Designing a minibinder against bifunctional adenosylcobinamide kinase/adenosylcobinamide-phosphate guanylyltransferase

Target sequence: MHFVTGGAFNGKTEWVKNFYHHPGESDFDVVSACALTDPAAGLDLSQSENLMIVGMEQWVRKELTKNHADQVRSLFNERLESWSQWEKEEASRMLVIIGTDITKGIVPVDKNDRLWRDVTGWVFQDIAKRADRVDVIWYGLNQRLK

Starting binder sequence: SNEEYKKFVQELLEEFGEDSELLEILMESFIEKVEKKGPNSKNVKFLKEALREELGDKAEEVIEKIKEKLN

In silico complex, binder last:
């Protein structure tokens, strides 16, 4: 599992596509974190090999409208365990998780924005612990952290 | 070249009043997958569902505009 993060509009998704680009290999299936976790969307991953989950911080934002912070973190860890097991079921599977680092800059005055920032930070720590590789993208350039 | 499609995506984002990194990624990926794998591929279905989640009632209009541009 590969975790890729960095600021908004820093070229995270393009960097991942270029990093894994090889002639003759399968392209990534791109899914949003919100759609993947919505039962009504009915997404079937049984035939997917290379999976890129995008918008991880937006899932946190939406989930906080429904649940308390501790519950959101707990629910995320259940999702992360499920996605990790999906990757392990087949040796050919590869999971990349992309999330925008919203923890930089001035601390927001609005309580809900501050909570979103904090919980996204917790979720990203949990992803980083479980990931085999972690990269931060700054201005289109990567820095490998793990 | 993806420059023509990047400009088109920016025009769509402006038209629908959106300034979202996530929507930009989803629209660009949708265009790419329709071109490379066709309009009925599995990943196009995933991207349609992602666009519906983010755009709600606007999603079908955006999807049709993209399909028309690619024809």
């Amino acid at each position: 599992m590969h975790f890729v993060t960095g600021g908004a509009f820093n070229g995270k998704t393009e960097w991942v596509k270029n990093f894994y680009h090889h002639p003759g290999e399968s392209d990534f299936d791109v899914v949003s974190a919100c759609a993947l976790t919505d039962p009504a969307a009915g997404l079937d991953l049984s035939q997917s090999e290379n999976l890129m989950i995008v918008g991880m911080e937006q899932w946190v934002r939406k989930e906080l409208t429904k649940n308390h912070a501790d519950q959101v973190r707990s629910l995320f860890n259940e999702r992360l365990e499920s996605w990790s097991q999906w990757e392990k079921e087949e040796a050919s599977r590869m999971l990349v998780i992309i999330g925008t680092d919203i923890t930089k800059g001035i601390v927001p005055v609005d309580k809900n924005d501050r909570l979103w920032r904090d919980v996204t930070g917790w979720v990203f720590q949990d992803i980083a612990k479980r990931a085999d590789r972690v990269d931060v993208i700054w201005y289109g350039l990567n820095q490998r952290l793990k | 070249s993806n420059e023509e499609y990047k400009k088109f995506v920016q025009e769509l984002l402006e038209e629908f009043g959106e300034d979202s990194e996530l929507l930009e990624i989803l629209m660009e990926s949708f265009i790419e997958k329709v071109e490379k794998k066709g309009p009925n591929s599995k990943n196009v279905k995933f991207l349609k569902e992602a666009l519906r989640e983010e755009l709600g009632d606007k999603a079908e209009e955006v999807i049709e505009k993209i399909k028309e541009k690619l024809n």

All structures and changes in binding described here come from computation, and none has been measured.

Step 1. K33R+N43W+F46Y is predicted to bind far worse than the starting design, our first baseline. In that design, binder K33 forms a salt bridge with target D27 and a hydrogen bond to the backbone of target F28. Binder N43 bonds to the backbone of target V30, and binder F46 lies against target D29, V31, L43 and L45. The variant cannot be placed reliably on the target. Every swap adds bulk, so crowding is a possible cause.

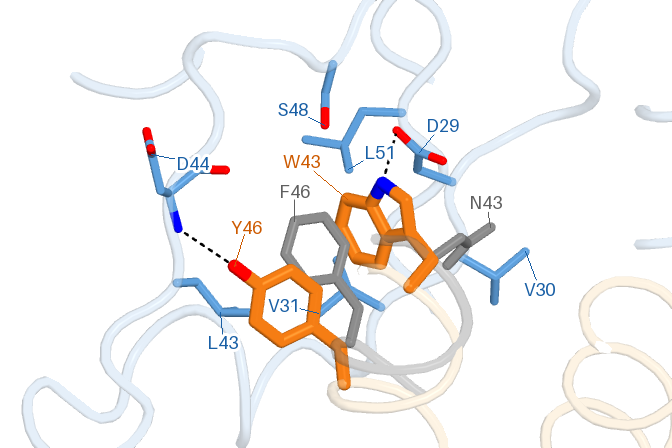
F46Y and N43W near target D29, V30, V31 and L43, with old side chains in gray, new ones in orange and target residues in blue. Only one of the repeated predictions is pictured each time, with dashes for its possible hydrogen bonds; a bond that most other predictions lack is treated as absent in the text.

Step 2. With I25F+A50T, predicted affinity falls. The ring at binder position 25 keeps isoleucine's contact with target T13 and also reaches target V30 and M52. Binder A50 only grazes the target, whereas threonine meets target V31 and bonds to the backbone of target S32. However, binder E21 loses target A8 and T100, and binder L22 loses target G55. The larger side chains may gain their contacts by displacing others.

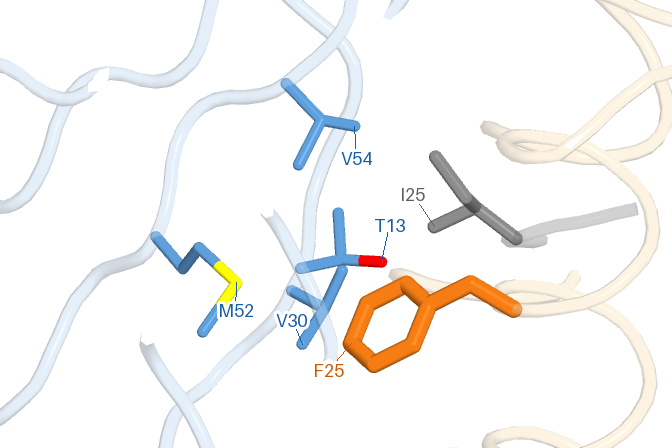
I25F beside target T13, V30, M52 and V54.

Step 3. K33R+N43Y+F46E scores far below the baseline. The positions are those of step 1, and again no dependable bound structure emerges. Glutamate at binder position 46 would put a negative charge beside target D29 and the hydrophobic V31, L43 and L45. That looks like a poor match, although the other swaps may share the blame.

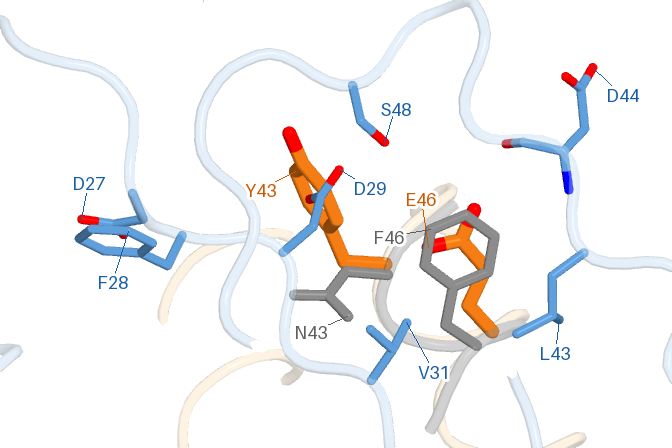
F46E and N43Y, overlaid on the earlier design's pose, near target D29, V31 and L43.

Step 4. E21V+K33L is expected to hurt binding badly. Binder E21, in helix 2, touches target A8 and F9, forms a salt bridge with target K12, and hydrogen-bonds to target T100 and the F9 backbone. Valine's side chain cannot make these polar interactions, nor can leucine replace the pairing of binder K33 with target D27. The variant's position on the target is uncertain, and we cannot separate the two losses.

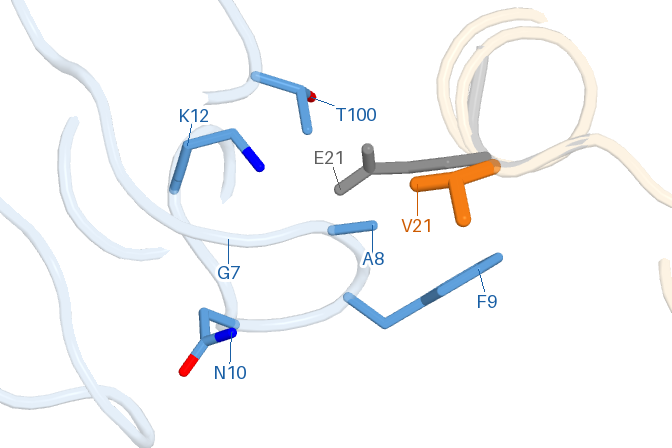
E21V, overlaid on the earlier design's pose, among target A8, F9, K12 and T100.

Step 5. For E21I+N43D, predicted affinity drops sharply, and the complex cannot be modelled with confidence. Isoleucine removes the carboxylate that binder position 21 offers to target K12 and T100. Aspartate at binder position 43 adds a negative charge where asparagine rests against target D29. Either change could be costly.

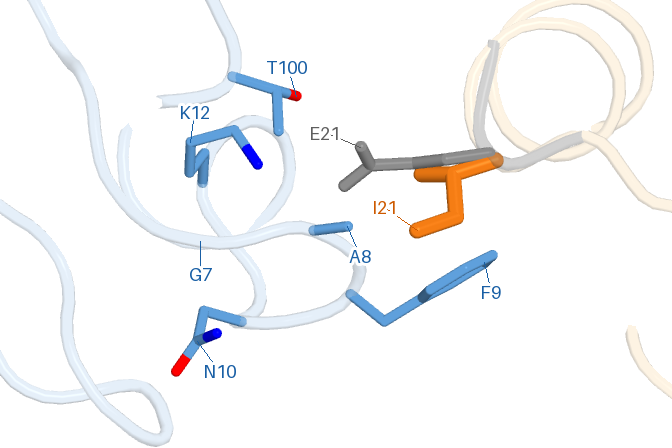
E21I near target F9, K12 and T100, shown in the earlier design's pose.

Step 6. E21S is predicted to bind far worse. As a single swap, it shows that changing binder position 21 is enough to lose a reliable bound structure. Serine is polar, but it is short and uncharged, so it probably cannot reach the hydrogen-bond partners of glutamate or replace its attraction to target K12.

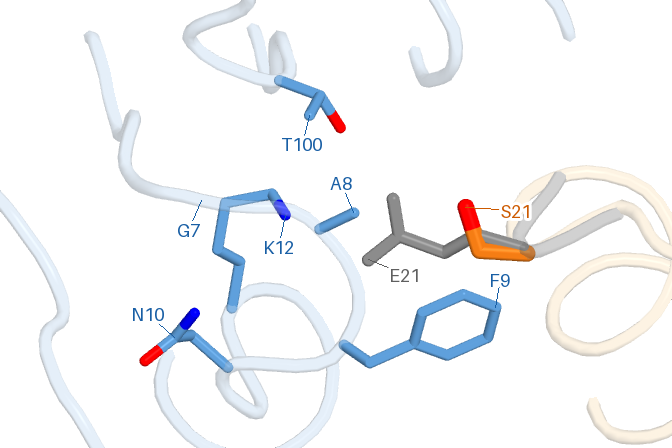
E21S superimposed on the earlier design's pose, with target A8, F9, K12 and T100.

Step 7. L26F+F46Y+E53L scores far below the baseline. Binder L26 only brushes target V54, while binder F46 occupies the patch around target V31. Binder E53 touches target C34 and pairs with target K62, but also sits near the like-charged target D38. The variant has no trustworthy placement to inspect. F46Y also appears in step 1, which makes its added hydroxyl a suspect, though an unproven one.

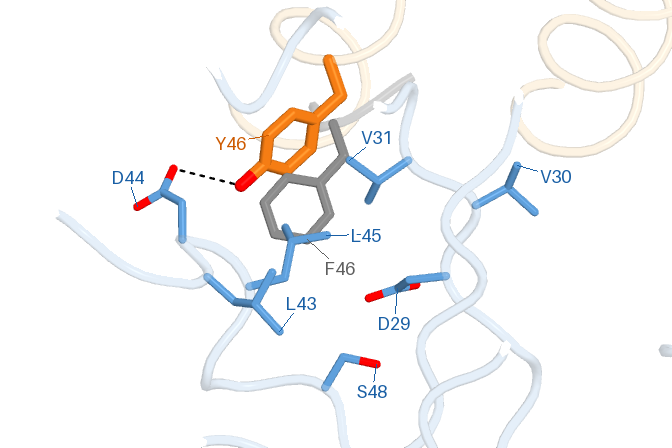
F46Y beside target D29, V31, L43 and L45.

Step 8. E21I alone is expected to hurt binding greatly, so the result of step 5 does not require N43D. Once more the binder finds no convincing position. Isoleucine might cover target A8 and F9, but hydrophobic contact apparently cannot make up for glutamate's bonds to target K12, T100 and the F9 backbone.

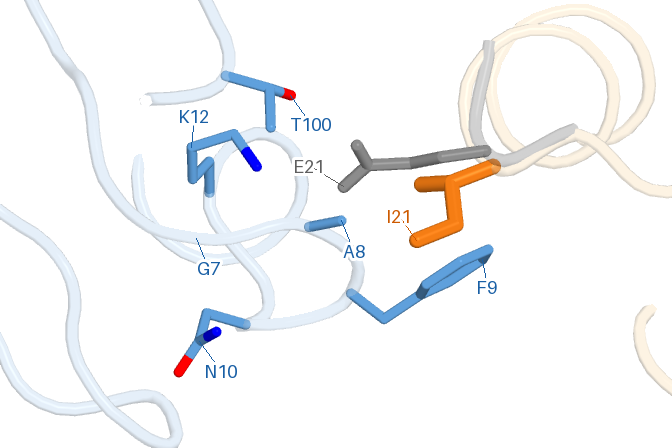
E21I set into the earlier design's pose, next to target A8, F9, K12 and T100.

Step 9. Predicted affinity falls steeply with E21K+L47F+E54K. Both charge reversals turn a salt bridge into a potential repulsion, since binder E21 pairs with target K12 and binder E54 with target K62. Phenylalanine also adds bulk where binder L47 meets target V30. With no reliable model of the complex, these remain candidate explanations.

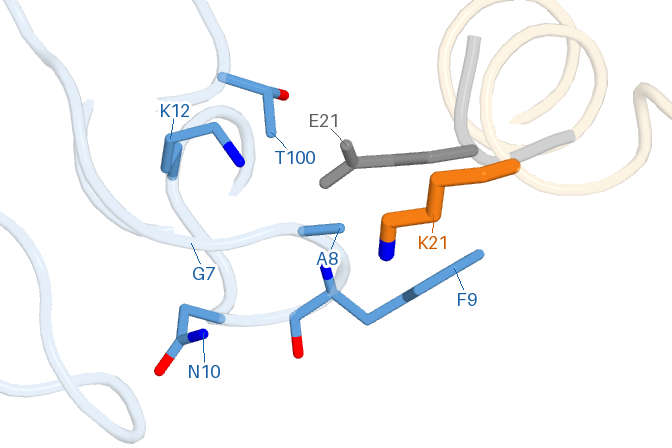
E21K, overlaid on the earlier design's pose, near target F9, K12 and T100.

Step 10. L22V+K37N is predicted to bind better and becomes the baseline. Binder L22 touches target V54, G55 and Q58, and the smaller valine keeps only G55. Binder position 37 has no lasting target contact before or after. In helix 3, binder A50 now rests against target S32 and binder E53 against target D38. A smaller residue at 22 may let the binder settle differently, but the contacts do not clearly explain the gain or assign it to either swap.

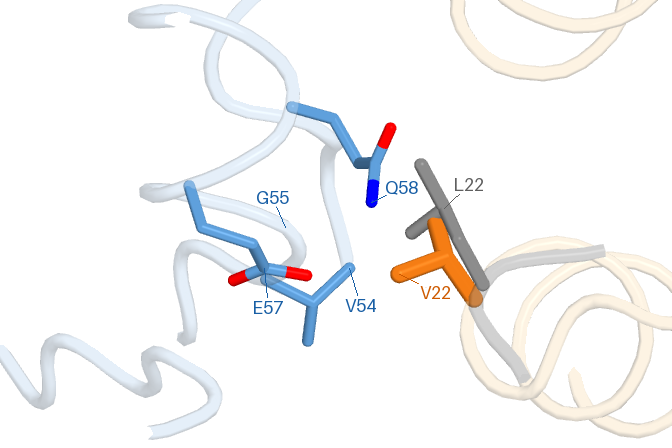
L22V near target V54, G55, E57 and Q58.

Step 11. E21K+K33P+A50V scores far below the new baseline, and its bound position is unresolved. Lysine at binder position 21 again would face target K12. Proline removes the side chain that reaches target D27 and F28 and may distort binder helix 2, while valine needs more room than alanine against target S32. The earlier single swaps at 21 suggest that losing glutamate could suffice.

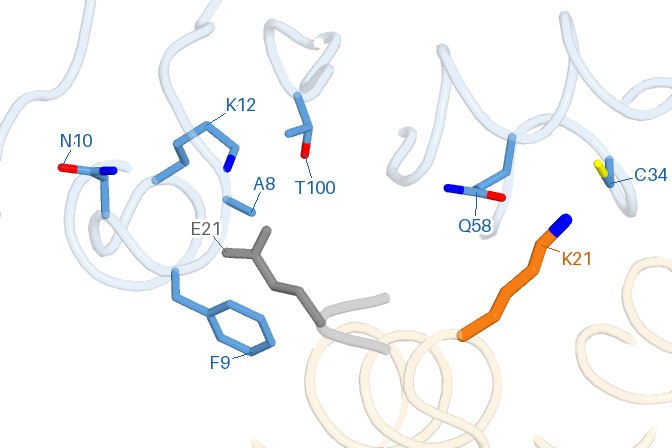
E21K placed in the earlier design's pose, with target A8, F9, K12 and T100.

Step 12. With L47Q, predicted affinity rises, and the swap is carried forward. Leucine at this helix 3 position simply touches target V30. Glutamine keeps that contact and adds a hydrogen bond to the V30 backbone, probably satisfying an exposed polar group on the target strand. The interface also shifts: binder L26 gains target V30 and V31, and binder K33 trades target D27 for D29. Binder V22 loses target G55, and binder K42 loses its salt bridge with target D29.

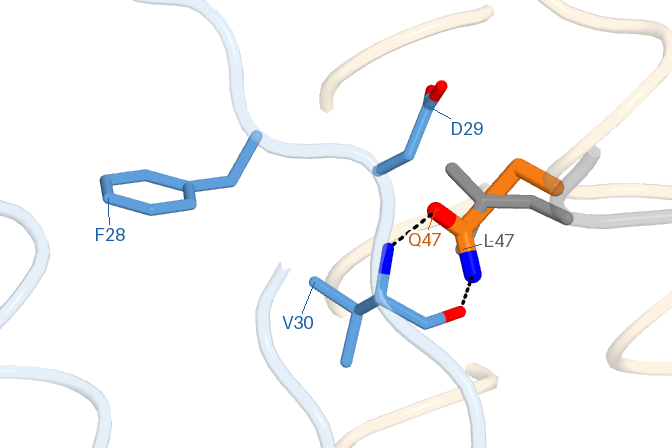
L47Q beside target F28, D29 and V30, with the old binder overlaid on the new pose.

Step 13. F46I+E49I+A50S scores about level with the baseline and is not kept. Binder F46 spans target D29, V31, L43, L45 and L51, of which isoleucine retains only L43. In exchange, binder I49 lies against target A41 and L43, where glutamate only skims L43. Serine at binder position 50 replaces alanine's contact with target V31 by a bond to the target S32 backbone. Gains and losses may cancel, and the ring at 46 is evidently dispensable in this combination.

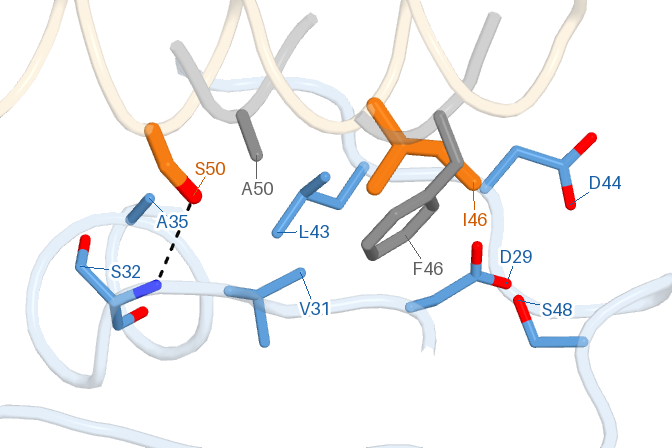
F46I and A50S near target D29, V31, S32 and L43.

Step 14. N43K+K45E+E53V is expected to help, and all three swaps enter the baseline. By now binder position 43 has no steady target contact, and lysine makes none either. The same holds for both residues at binder position 45. Binder E53 touches target A35 and A41 but lies near the negative target D38. Valine keeps both alanine contacts, adds target L43 and removes the like-charge pairing. This is the most visible explanation, although E53V is not tested alone.

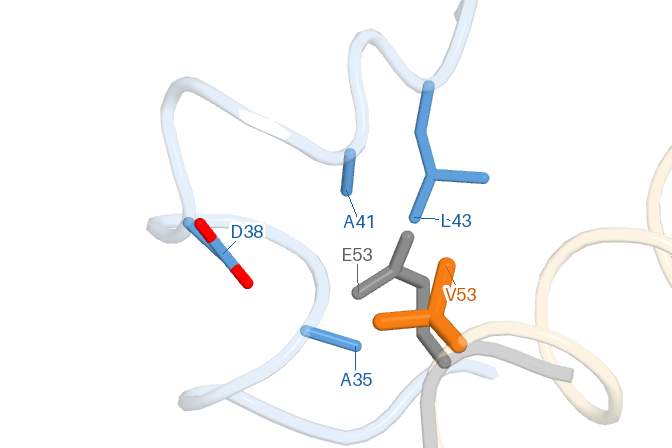
E53V among target A35, D38, A41 and L43.

Step 15. E21L is predicted to bind worse. In the current baseline, binder E21 touches target F9 and bonds to its backbone, and leucine keeps only the touch. Binder I25, S29 and K33 also lose their links to target T13, K17 and D29, respectively, while binder K43 gains target D27 and D29. The penalty is milder than for earlier swaps at 21, perhaps because the rest of the interface has changed, but it again suggests that glutamate's polar bonding matters.

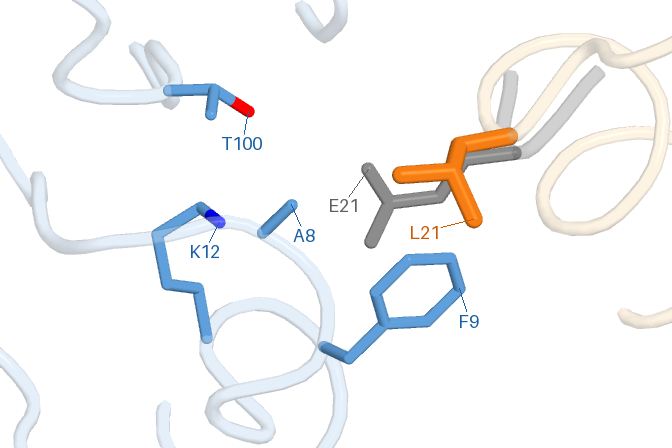
E21L beside target A8, F9, K12 and T100.

Step 16. N37Y leaves predicted affinity essentially unchanged, so the baseline stands. Asparagine at binder position 37 has no persistent partner, whereas tyrosine reaches target D27 and hydrogen-bonds to it. Binder K43 also engages target D27 and D29. Against this, binder S29, K33 and F46 lose their links to target K17, D29 and L51, and binder E32 approaches the like-charged target E14. A new hydrogen bond need not bring a net gain.

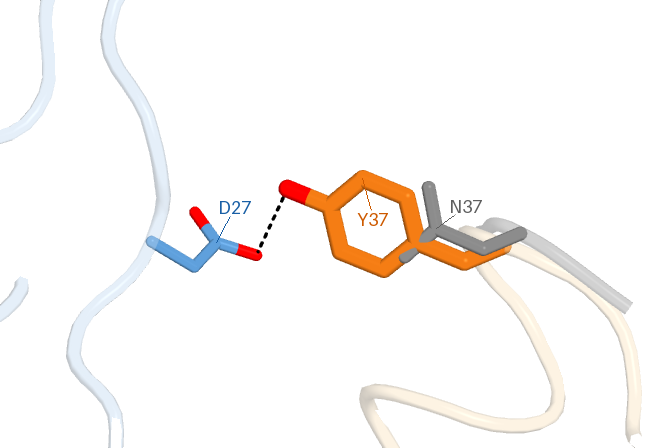
N37Y next to target D27.

Step 17. K33D+E49M scores far below the baseline. Binder K33 bonds to the target F28 backbone and pairs with target D29, while aspartate holds no steady contact. Binder E49 rests against target L43, but methionine only grazes target V31 and A35. Binder Q47 also loses its packing against target V30, and a new salt bridge from binder K43 to target D29 does not rescue the design. Repulsion between the aspartate and target D27 and D29 is plausible, but E49M may contribute.

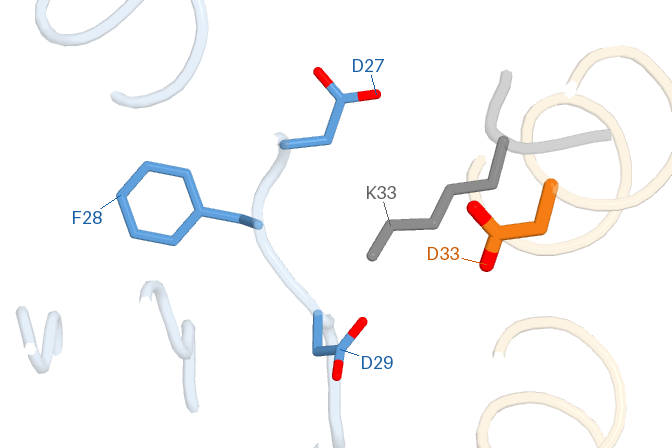
K33D near target D27, F28 and D29.

Step 18. V44A is expected neither to help nor to hurt and is not adopted. Neither residue at binder position 44 makes lasting contact with the target. Binder K43 takes over from K33 as the partner of target D29, and binder F46 and A50 lose their contacts with target L51 and V31. These shifts have little net effect in the prediction.

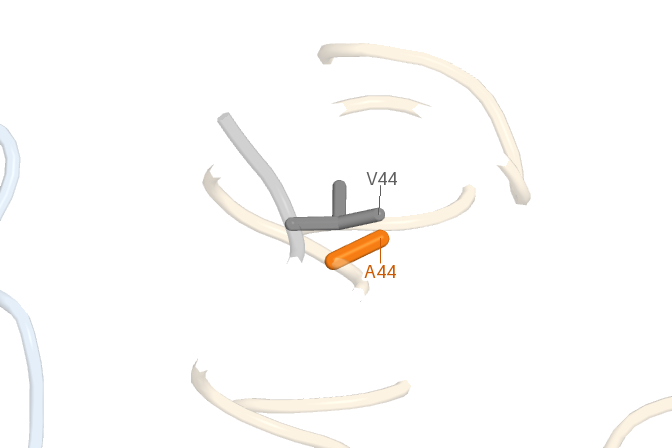
V44A, with no target residue close enough to be drawn.

The best design is the baseline from step 14, carrying L22V+K37N+N43K+K45E+L47Q+E53V. It is predicted to bind far better than the start, and its interface is modelled with confidence.

Final binder sequence: SNEEYKKFVQELLEEFGEDSEVLEILMESFIEKVEKNGPNSKKVEFQKEALRVELGDKAEEVIEKIKEKLN

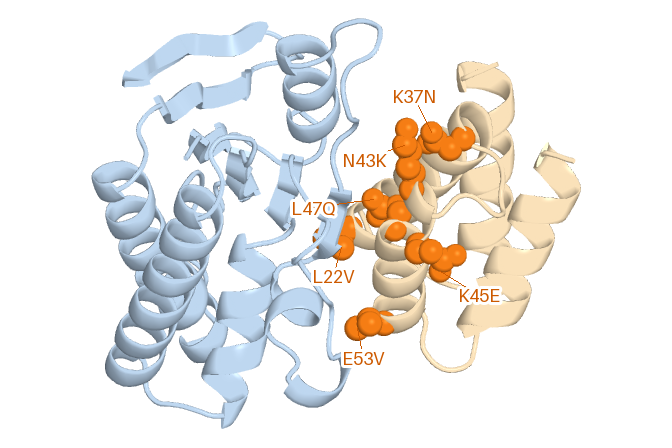
The final complex, with the target in pale blue, the binder in pale orange and side chains that differ from the start as orange spheres.

The predictions favor a binder that meets this target with helices 2 and 3. In helix 2, the clearest preference is glutamate at position 21, bonded to the backbone of target F9. Serine, isoleucine and leucine each lower predicted affinity there on their own. Binder I25 and L26 supply hydrophobic contact with target T13, V30 and V31, while binder S29 and E32 offer polar partners to target K17. Binder K33 and K36 complement the acidic target D29 and D27, and every combination that replaces K33 scores far lower.

In helix 3, the predictions favor glutamine at 47, which both touches target V30 and bonds to its backbone. They support a hydrophobic residue at 46 for the patch around target V31 and L45, a small one at 50, and, less certainly, valine at 53 against target A35, A41 and L43. Binder E49 and E54 complete this face by contacting target L43 and S32.

The predictions argue against giving up binder E21 and, on the evidence of combined swaps, against placing acidic side chains near target D27, D29 or D38. Added bulk at binder positions 25, 43, 46 and 50 also often accompanies lower predicted affinity, so a new contact is worth judging against the contacts it displaces.